The target is photosystem reaction center subunit H.

Target sequence: MPSIYAKGLTGKKVVATDGTEVGKLESVIADMRTGELINILIKPDISFDTSGLDMEGDFIRIPFVAVKAAKDVVTIDMNKLRYDTRDLASIEV

Starting binder: GLETIEVESEEELEEALEEALEELEEIYENADEDTPSFAFRIVYDDTVYLLRYDAKLDVILYGTYSVDSSFVVLGKVDPDTLEIN

Here is the predicted structure of the unmutated complex.
């Protein structure tokens, strides 16, 4: 049986574009037909506030389109990914 | 890029997976900012094996799903269970 192998994934640090440390890259979700990545899952740092973010269990689920760069660290644009209670009140009208 | 490979035996599957992984490891080791993402989609007996170098994440990823699935979770390999030929 073939082995499952992921090279380069372990422990990649994830930061937001504003410099905030988010956590570590845990896994990715891909479209099986095209091989394109749809989401990443991030293990958040203990101190990171996950309020308003999509969660899969204990992991933050981020659309792959939000990933900006990833050579040394994975950088994500989180500006439109949080639901804020103040922002939700604005949307309701 | 994507290359789809259909194989008809477990022996061909193992060969295709090893060759795909070797190609992706070479891409990973030589990657720069201009290196594009590339994936192998290997199909055997209603199972899809997806291997991908992703340029944004700069990683090699793999996962397997039945052909009935729309997407696959690609993830970390536990180092204690990793088998390398």

All structures and outcomes here are computed predictions, not experimental measurements.

## Variant 1

Briefly: Ser69Asp/Phe71Leu in the binder, and predicted binding? No real effect. Phe71 rests against target Asp31 and Ile38, whereas leucine meets target Ile29, perhaps an even trade. Asp69, in a loop, finds no steady partner. The starting binder remains the parent sequence, the best design so far.

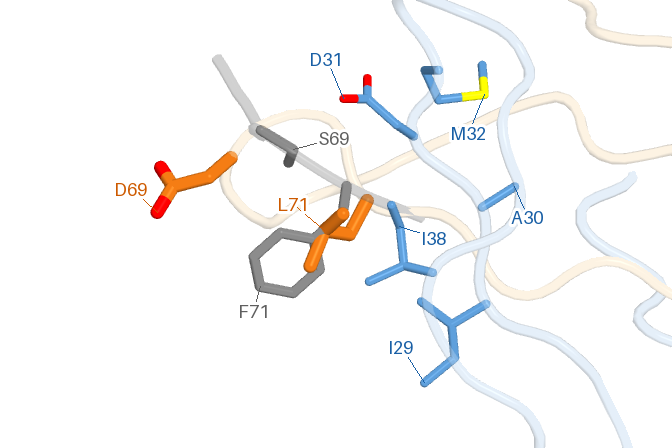
Phe71Leu/Ser69Asp near target Ile29, Asp31, Met32 and Ile38, with old side chains gray, new ones orange and target residues blue. Each close-up shows one of several predicted models, with close polar atoms joined by dashes; the text goes by what most predictions agree on, which may be fewer bonds.

## Variant 2

Would Phe71Leu/Val73Ile be a step backward for this binder? No, the prediction is more like standing still. Leu71 again switches to target Ile29, and the slightly larger Ile73 only grazes target Ser27 to Ile29, as valine does. Neither substitution is kept.

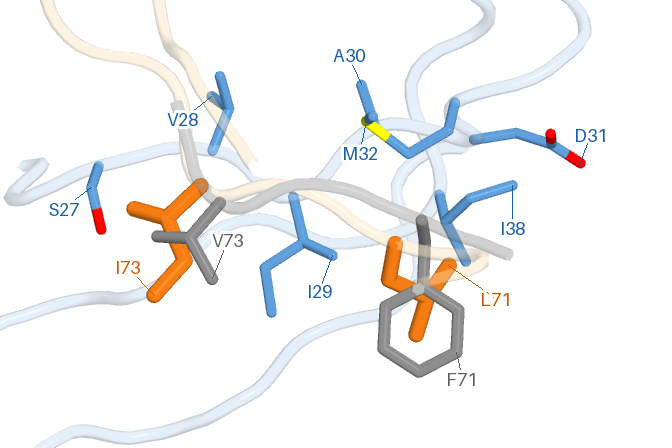
Phe71Leu/Val73Ile beside target Ser27 to Met32 and Ile38.

## Variant 3

Is predicted binding worse or better with Val72Ala/Leu82Glu? Neither, so the parent sequence stays. Ala72 gives up packing against target Ala30 and Met32 but keeps the backbone hydrogen bond to Ala30, which may matter more. Glu82 loses leucine's contact with target Tyr5.

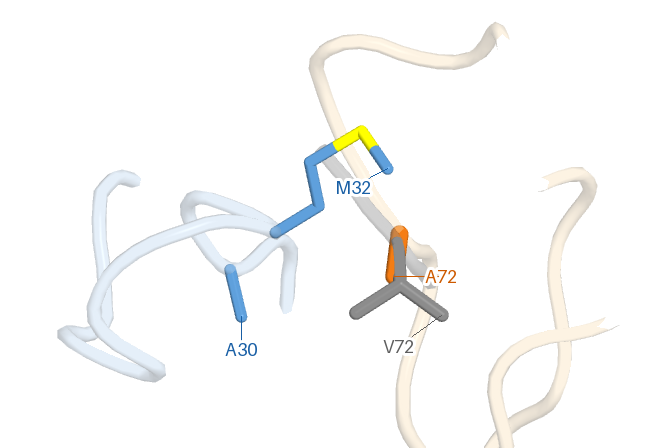
Val72Ala with target Ala30 and Met32.

## Variant 4

What does Leu2Gln/Glu14Gln/Leu17Lys/Asp54Thr do to predicted binding? It impairs it. In the parent sequence, Leu2 meets target Thr34, Leu17 meets target Pro2, and Asp54 meets target Leu37 and Phe64; Glu14 is peripheral. Making two leucines polar may cost hydrophobic packing, but the variant cannot be placed reliably enough to tell.

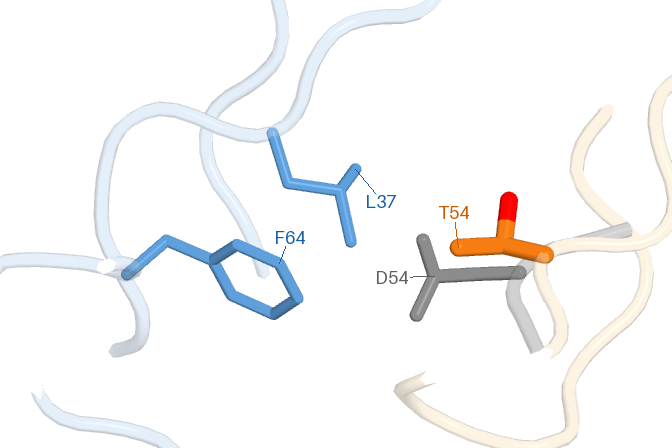
Asp54Thr with target Leu37 and Phe64.

## Variant 5

Would Tyr53Trp/Lys56Glu/Val73Ile/Leu74Tyr be a step backward? Yes, predicted binding worsens greatly, and no dependable complex emerges. In the parent sequence, Lys56 lies against target Phe64 and Val67, and Leu74 against target Val28 and Ala30, while the other two hardly engage. Charge reversal or a buried hydroxyl could be responsible, but neither is tested alone.

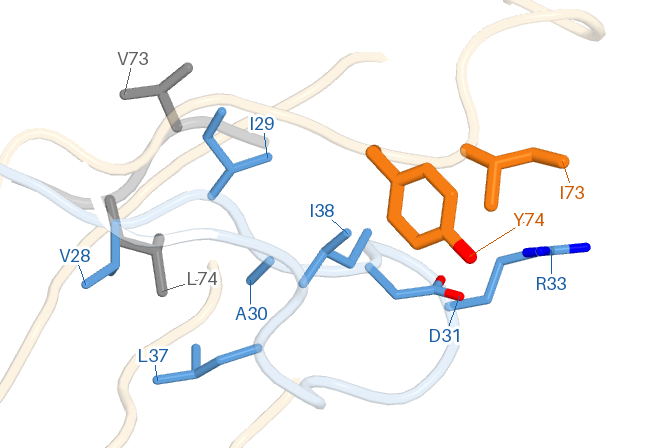
Leu74Tyr/Val73Ile laid onto the parent sequence's pose, near target Val28, Ala30 and Leu37.

## Variant 6

Is modelled binding worse or better with Leu74Phe/Glu83Gln? Neither, and the pair is dropped. Phe74 preserves leucine's backbone bond to target Val28 and its packing on Val28 and Ala30, suggesting room for a larger nonpolar group. Gln83 adds a backbone hydrogen bond to target Glu56 without evident benefit.

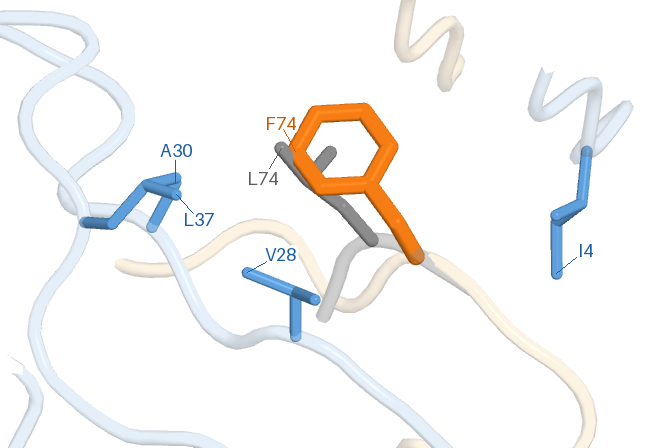
Leu74Phe among target Ile4, Val28, Ala30 and Leu37.

## Variant 7

Briefly: Lys56Trp/Val59Glu and predicted binding? The pair impairs it, leaving the binder's placement uncertain. Val59 had nestled against target Gly8, Leu9 and Lys12, where a carboxylate may be hard to bury. Tryptophan might also crowd target Phe64 and Val67, the neighbors of binder Lys56.

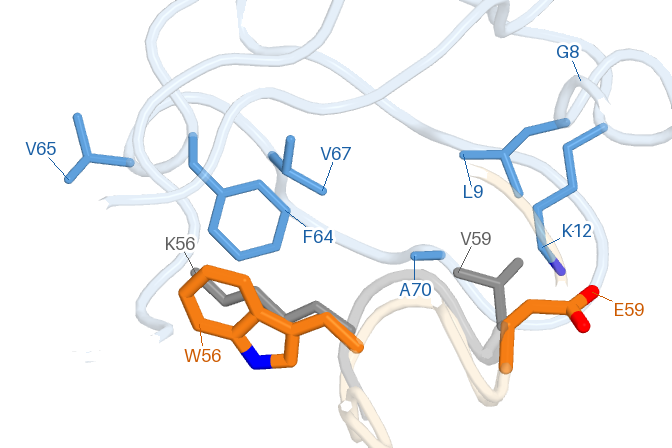
Lys56Trp/Val59Glu with target Leu9, Lys12, Phe64 and Val67.

## Variant 8

Would Tyr65Val/Ser69Asp/Phe71Leu/Val73Ile set the binder back? No, it is a predicted step forward and becomes the parent sequence. Val65 retains tyrosine's contact with target Met32, Leu71 moves to target Ile29, and Asp69 and Ile73 stay marginal. Compact aliphatic groups plausibly suit these nonpolar partners. Only Tyr65Val is absent from the earlier neutral pairs, but the gain may need the combination.

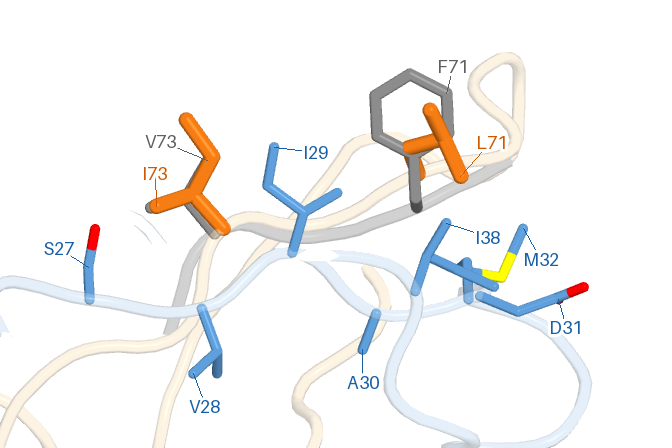
Phe71Leu/Val73Ile alongside target Ser27 to Met32 and Ile38.

## Variant 9

Is predicted binding worse or better with Leu57Thr? Worse. Leu57 reaches from a loop into a hydrophobic cluster of target Leu25, Phe64 and Val74. The shorter, more polar threonine reaches only Val74, so the loss probably comes from leaving this patch underfilled.

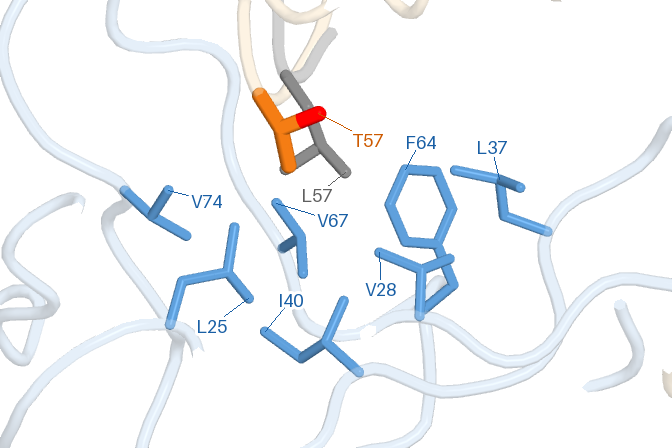
Leu57Thr facing target Leu25, Phe64 and Val74.

## Variant 10

What does Asp58Trp/Lys76Pro do to computed binding? It improves it, and both substitutions carry forward. Trp58 contacts target Lys71, as aspartate does, but offers a broad aromatic face. Pro76 settles against target Leu9, which lysine only skims, and may stiffen the backbone. Either or both could supply the gain.

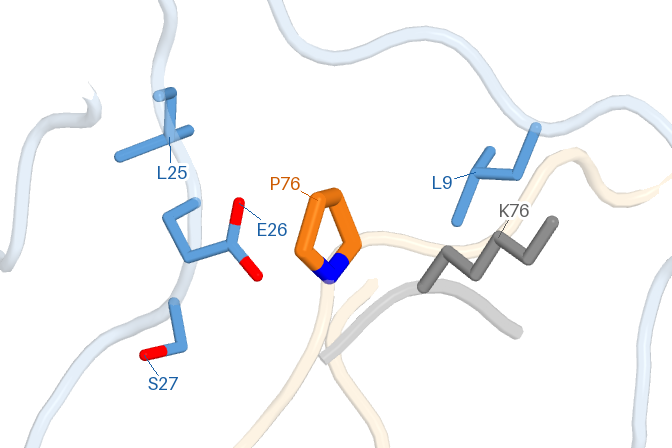
Lys76Pro near target Leu9 and Leu25 to Ser27, with the old binder laid onto the new pose.

## Variant 11

Would Tyr62Asp/Leu82Met be a step backward? Yes, predicted binding worsens. Asp62 keeps tyrosine's contact with target Ile4 and adds hydrogen bonds to target Tyr5, but Met82 loses leucine's hold on target Ile4 and Ala6. The binder shifts, and its helix leaves target Pro2. The lost packing seems to outweigh the new bonds.

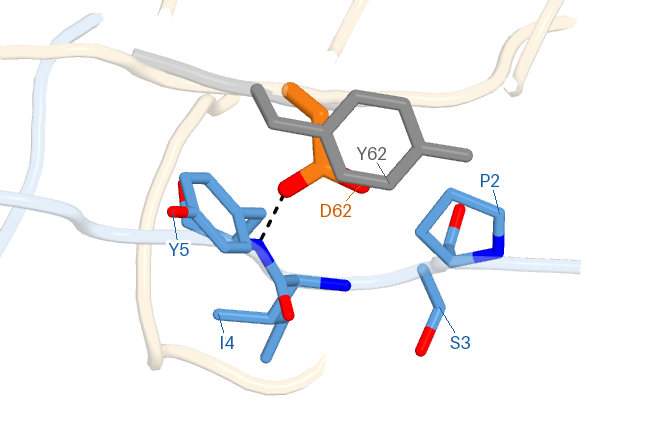
Tyr62Asp beside target Pro2 to Tyr5.

## Variant 12

Is predicted binding worse or better with Tyr49Asp? Far worse, with no trustworthy placement on the target. Tyr49 merely brushes target Met1 and Pro2, so its contacts do not explain the drop. Replacing a strand's aromatic residue with a small charged one may disturb the binder's own fold.

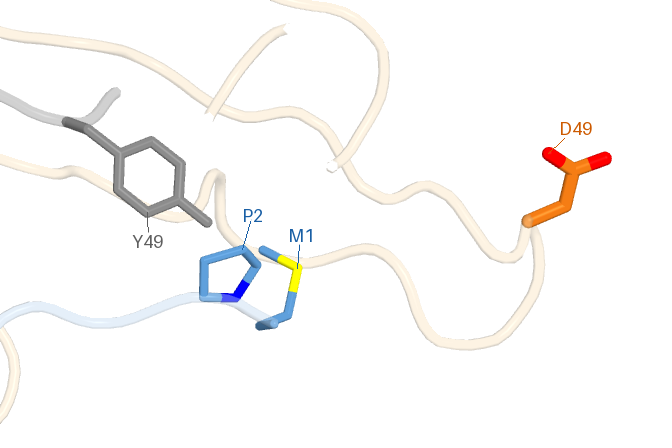
Tyr49Asp laid onto the parent sequence's pose, near target Met1 and Pro2.

## Variant 13

Briefly: Gly75Asn and predicted binding? It improves it, and Asn75 joins the parent sequence. Glycine has no steady partner, and asparagine only just reaches target Glu26 and Ser27. Such light contact explains little; a less flexible strand is one possible reason.

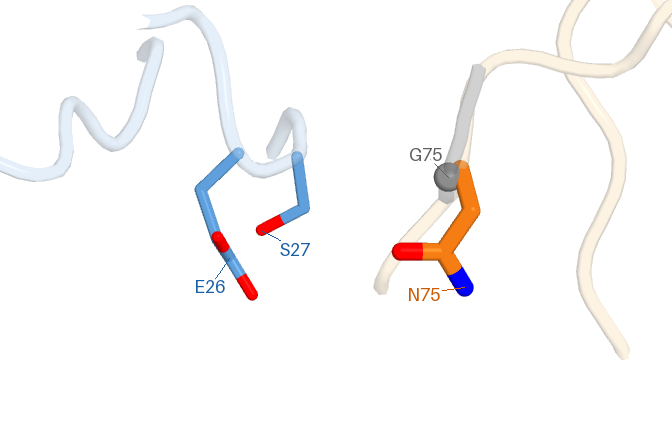
Gly75Asn next to target Glu26 and Ser27.

## Variant 14

Would Asp54Glu/Trp58Asn/Val67Ile/Pro76Gln be a step backward? Yes, modelled binding worsens. Glu54 adds contact with target Phe64, Gln76 meets target Leu9, and Ile67 remains marginal. Asn58 still touches target Lys71 but lacks tryptophan's ring and its backbone bond to target Lys12. Replacing Trp58 and Pro76 may undo their joint gain, though the four effects cannot be separated.

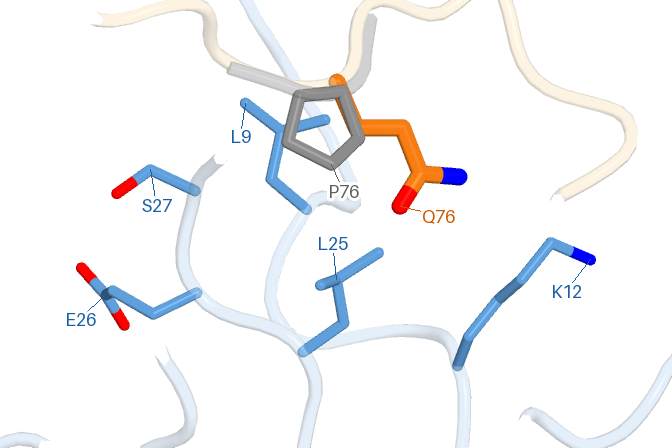
Pro76Gln with target Leu9, Lys12 and Leu25 to Ser27.

## Variant 15

Is predicted binding worse or better with Asp34Asn? Neither, and it is not kept. This loop position has no lasting target contact before or after, so its charge probably matters little.

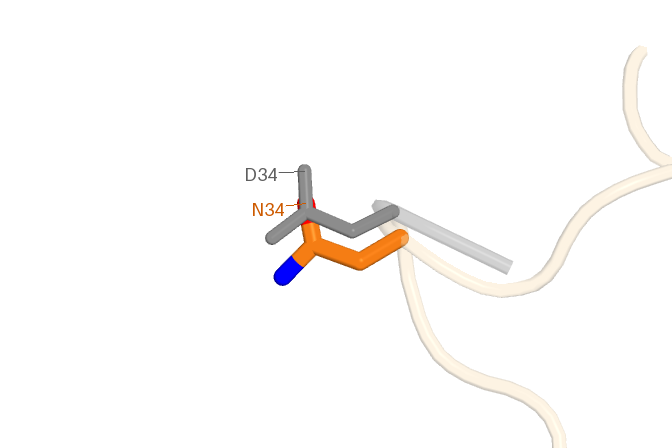
Asp34Asn, with no target residue close enough to draw.

## Variant 16

What does Lys56Ile do to predicted binding? Essentially nothing, so lysine stays. Lys56 hydrogen-bonds to the backbone of target Phe64 and Val67 and lies against both and Ala69. Isoleucine keeps only the Phe64 packing. The lost bonds may be worth little because water competes for them.

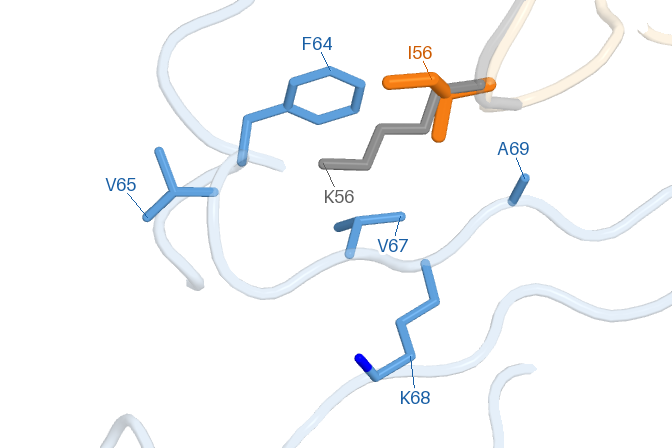
Lys56Ile beside target Phe64, Val67 and Ala69.

## Variant 17

Would Ser70Tyr/Val72Asn/Thr81Trp/Leu82Ile set the binder back? Yes, predicted binding worsens sharply. Positions 70 and 72 keep their backbone bonds, and Tyr70 adds contact with target Arg33, but polar Asn72 stops packing against target Ala30. Trp81 loses threonine's hydrogen bond and packing with target Lys7, while Ile82 leaves target Ala6. Weakening two regions at once may explain the large drop.

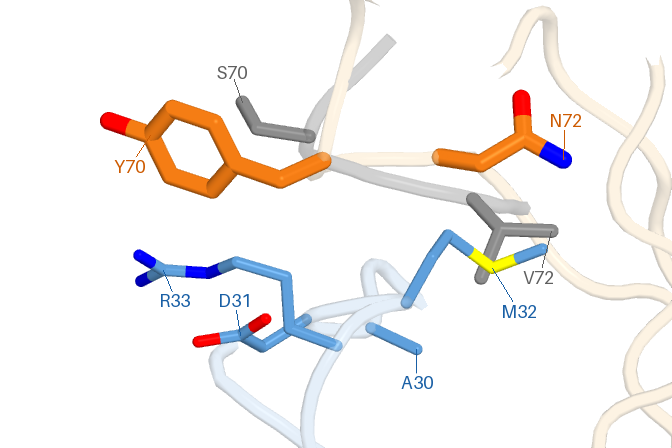
Val72Asn/Ser70Tyr along target Ala30 to Arg33.

## Variant 18

Is computed binding worse or better with Asp34Asn/Ser70Lys? Neither; the parent sequence stands. Asn34 remains away from the interface, and Lys70 makes the same backbone bond to target Met32 as serine, an interaction that needs no particular side chain.

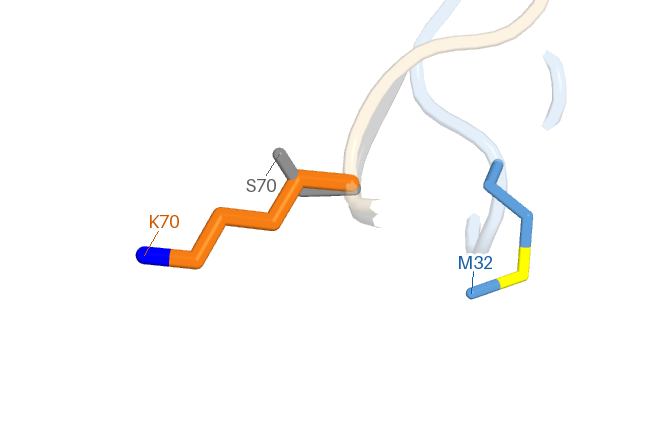
Ser70Lys with target Met32.

## The resulting design

The best design is variant 13, predicted to bind far better than the start. It carries Asp58Trp/Tyr65Val/Ser69Asp/Phe71Leu/Val73Ile/Gly75Asn/Lys76Pro.

Final binder: GLETIEVESEEELEEALEEALEELEEIYENADEDTPSFAFRIVYDDTVYLLRYDAKLWVILYGTVSVDDSLVILNPVDPDTLEIN

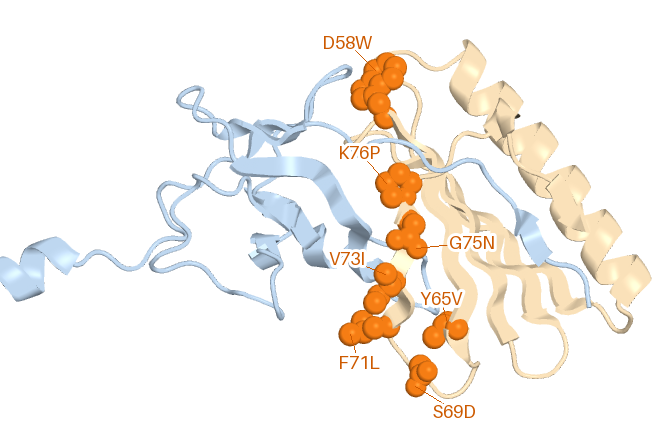
The final complex, with the target pale blue, the binder pale orange and side chains that differ from the start as orange spheres.

## What this target wants

The predictions favor backbone pairing supported by nonpolar packing. Binder Ser70, Val72 and Leu74 pair with target Met32, Ala30 and Val28, while binder Glu83 and Asn85 pair with target Tyr5 and Ser3. Side chains have some latitude here: lysine is tolerated at 70, alanine at 72 and phenylalanine at 74.

The clearest single-position preferences in the binder are leucine over threonine at 57, facing target Phe64 and Val74, tyrosine over aspartate at 49, and asparagine over glycine at 75. Aromatic Trp58, against target Lys71, is favored together with Pro76. Aliphatic Val65 and Leu71, against target Met32 and Ile29, are favored in combination with Asp69 and Ile73. Position 56 accepts isoleucine despite losing hydrogen bonds.

The predictions also caution against making the binder's packing residues at 2, 17, 59, 62, 72 and 74 more polar, or putting bulk at Thr81, although each of those warnings comes from a variant with several substitutions.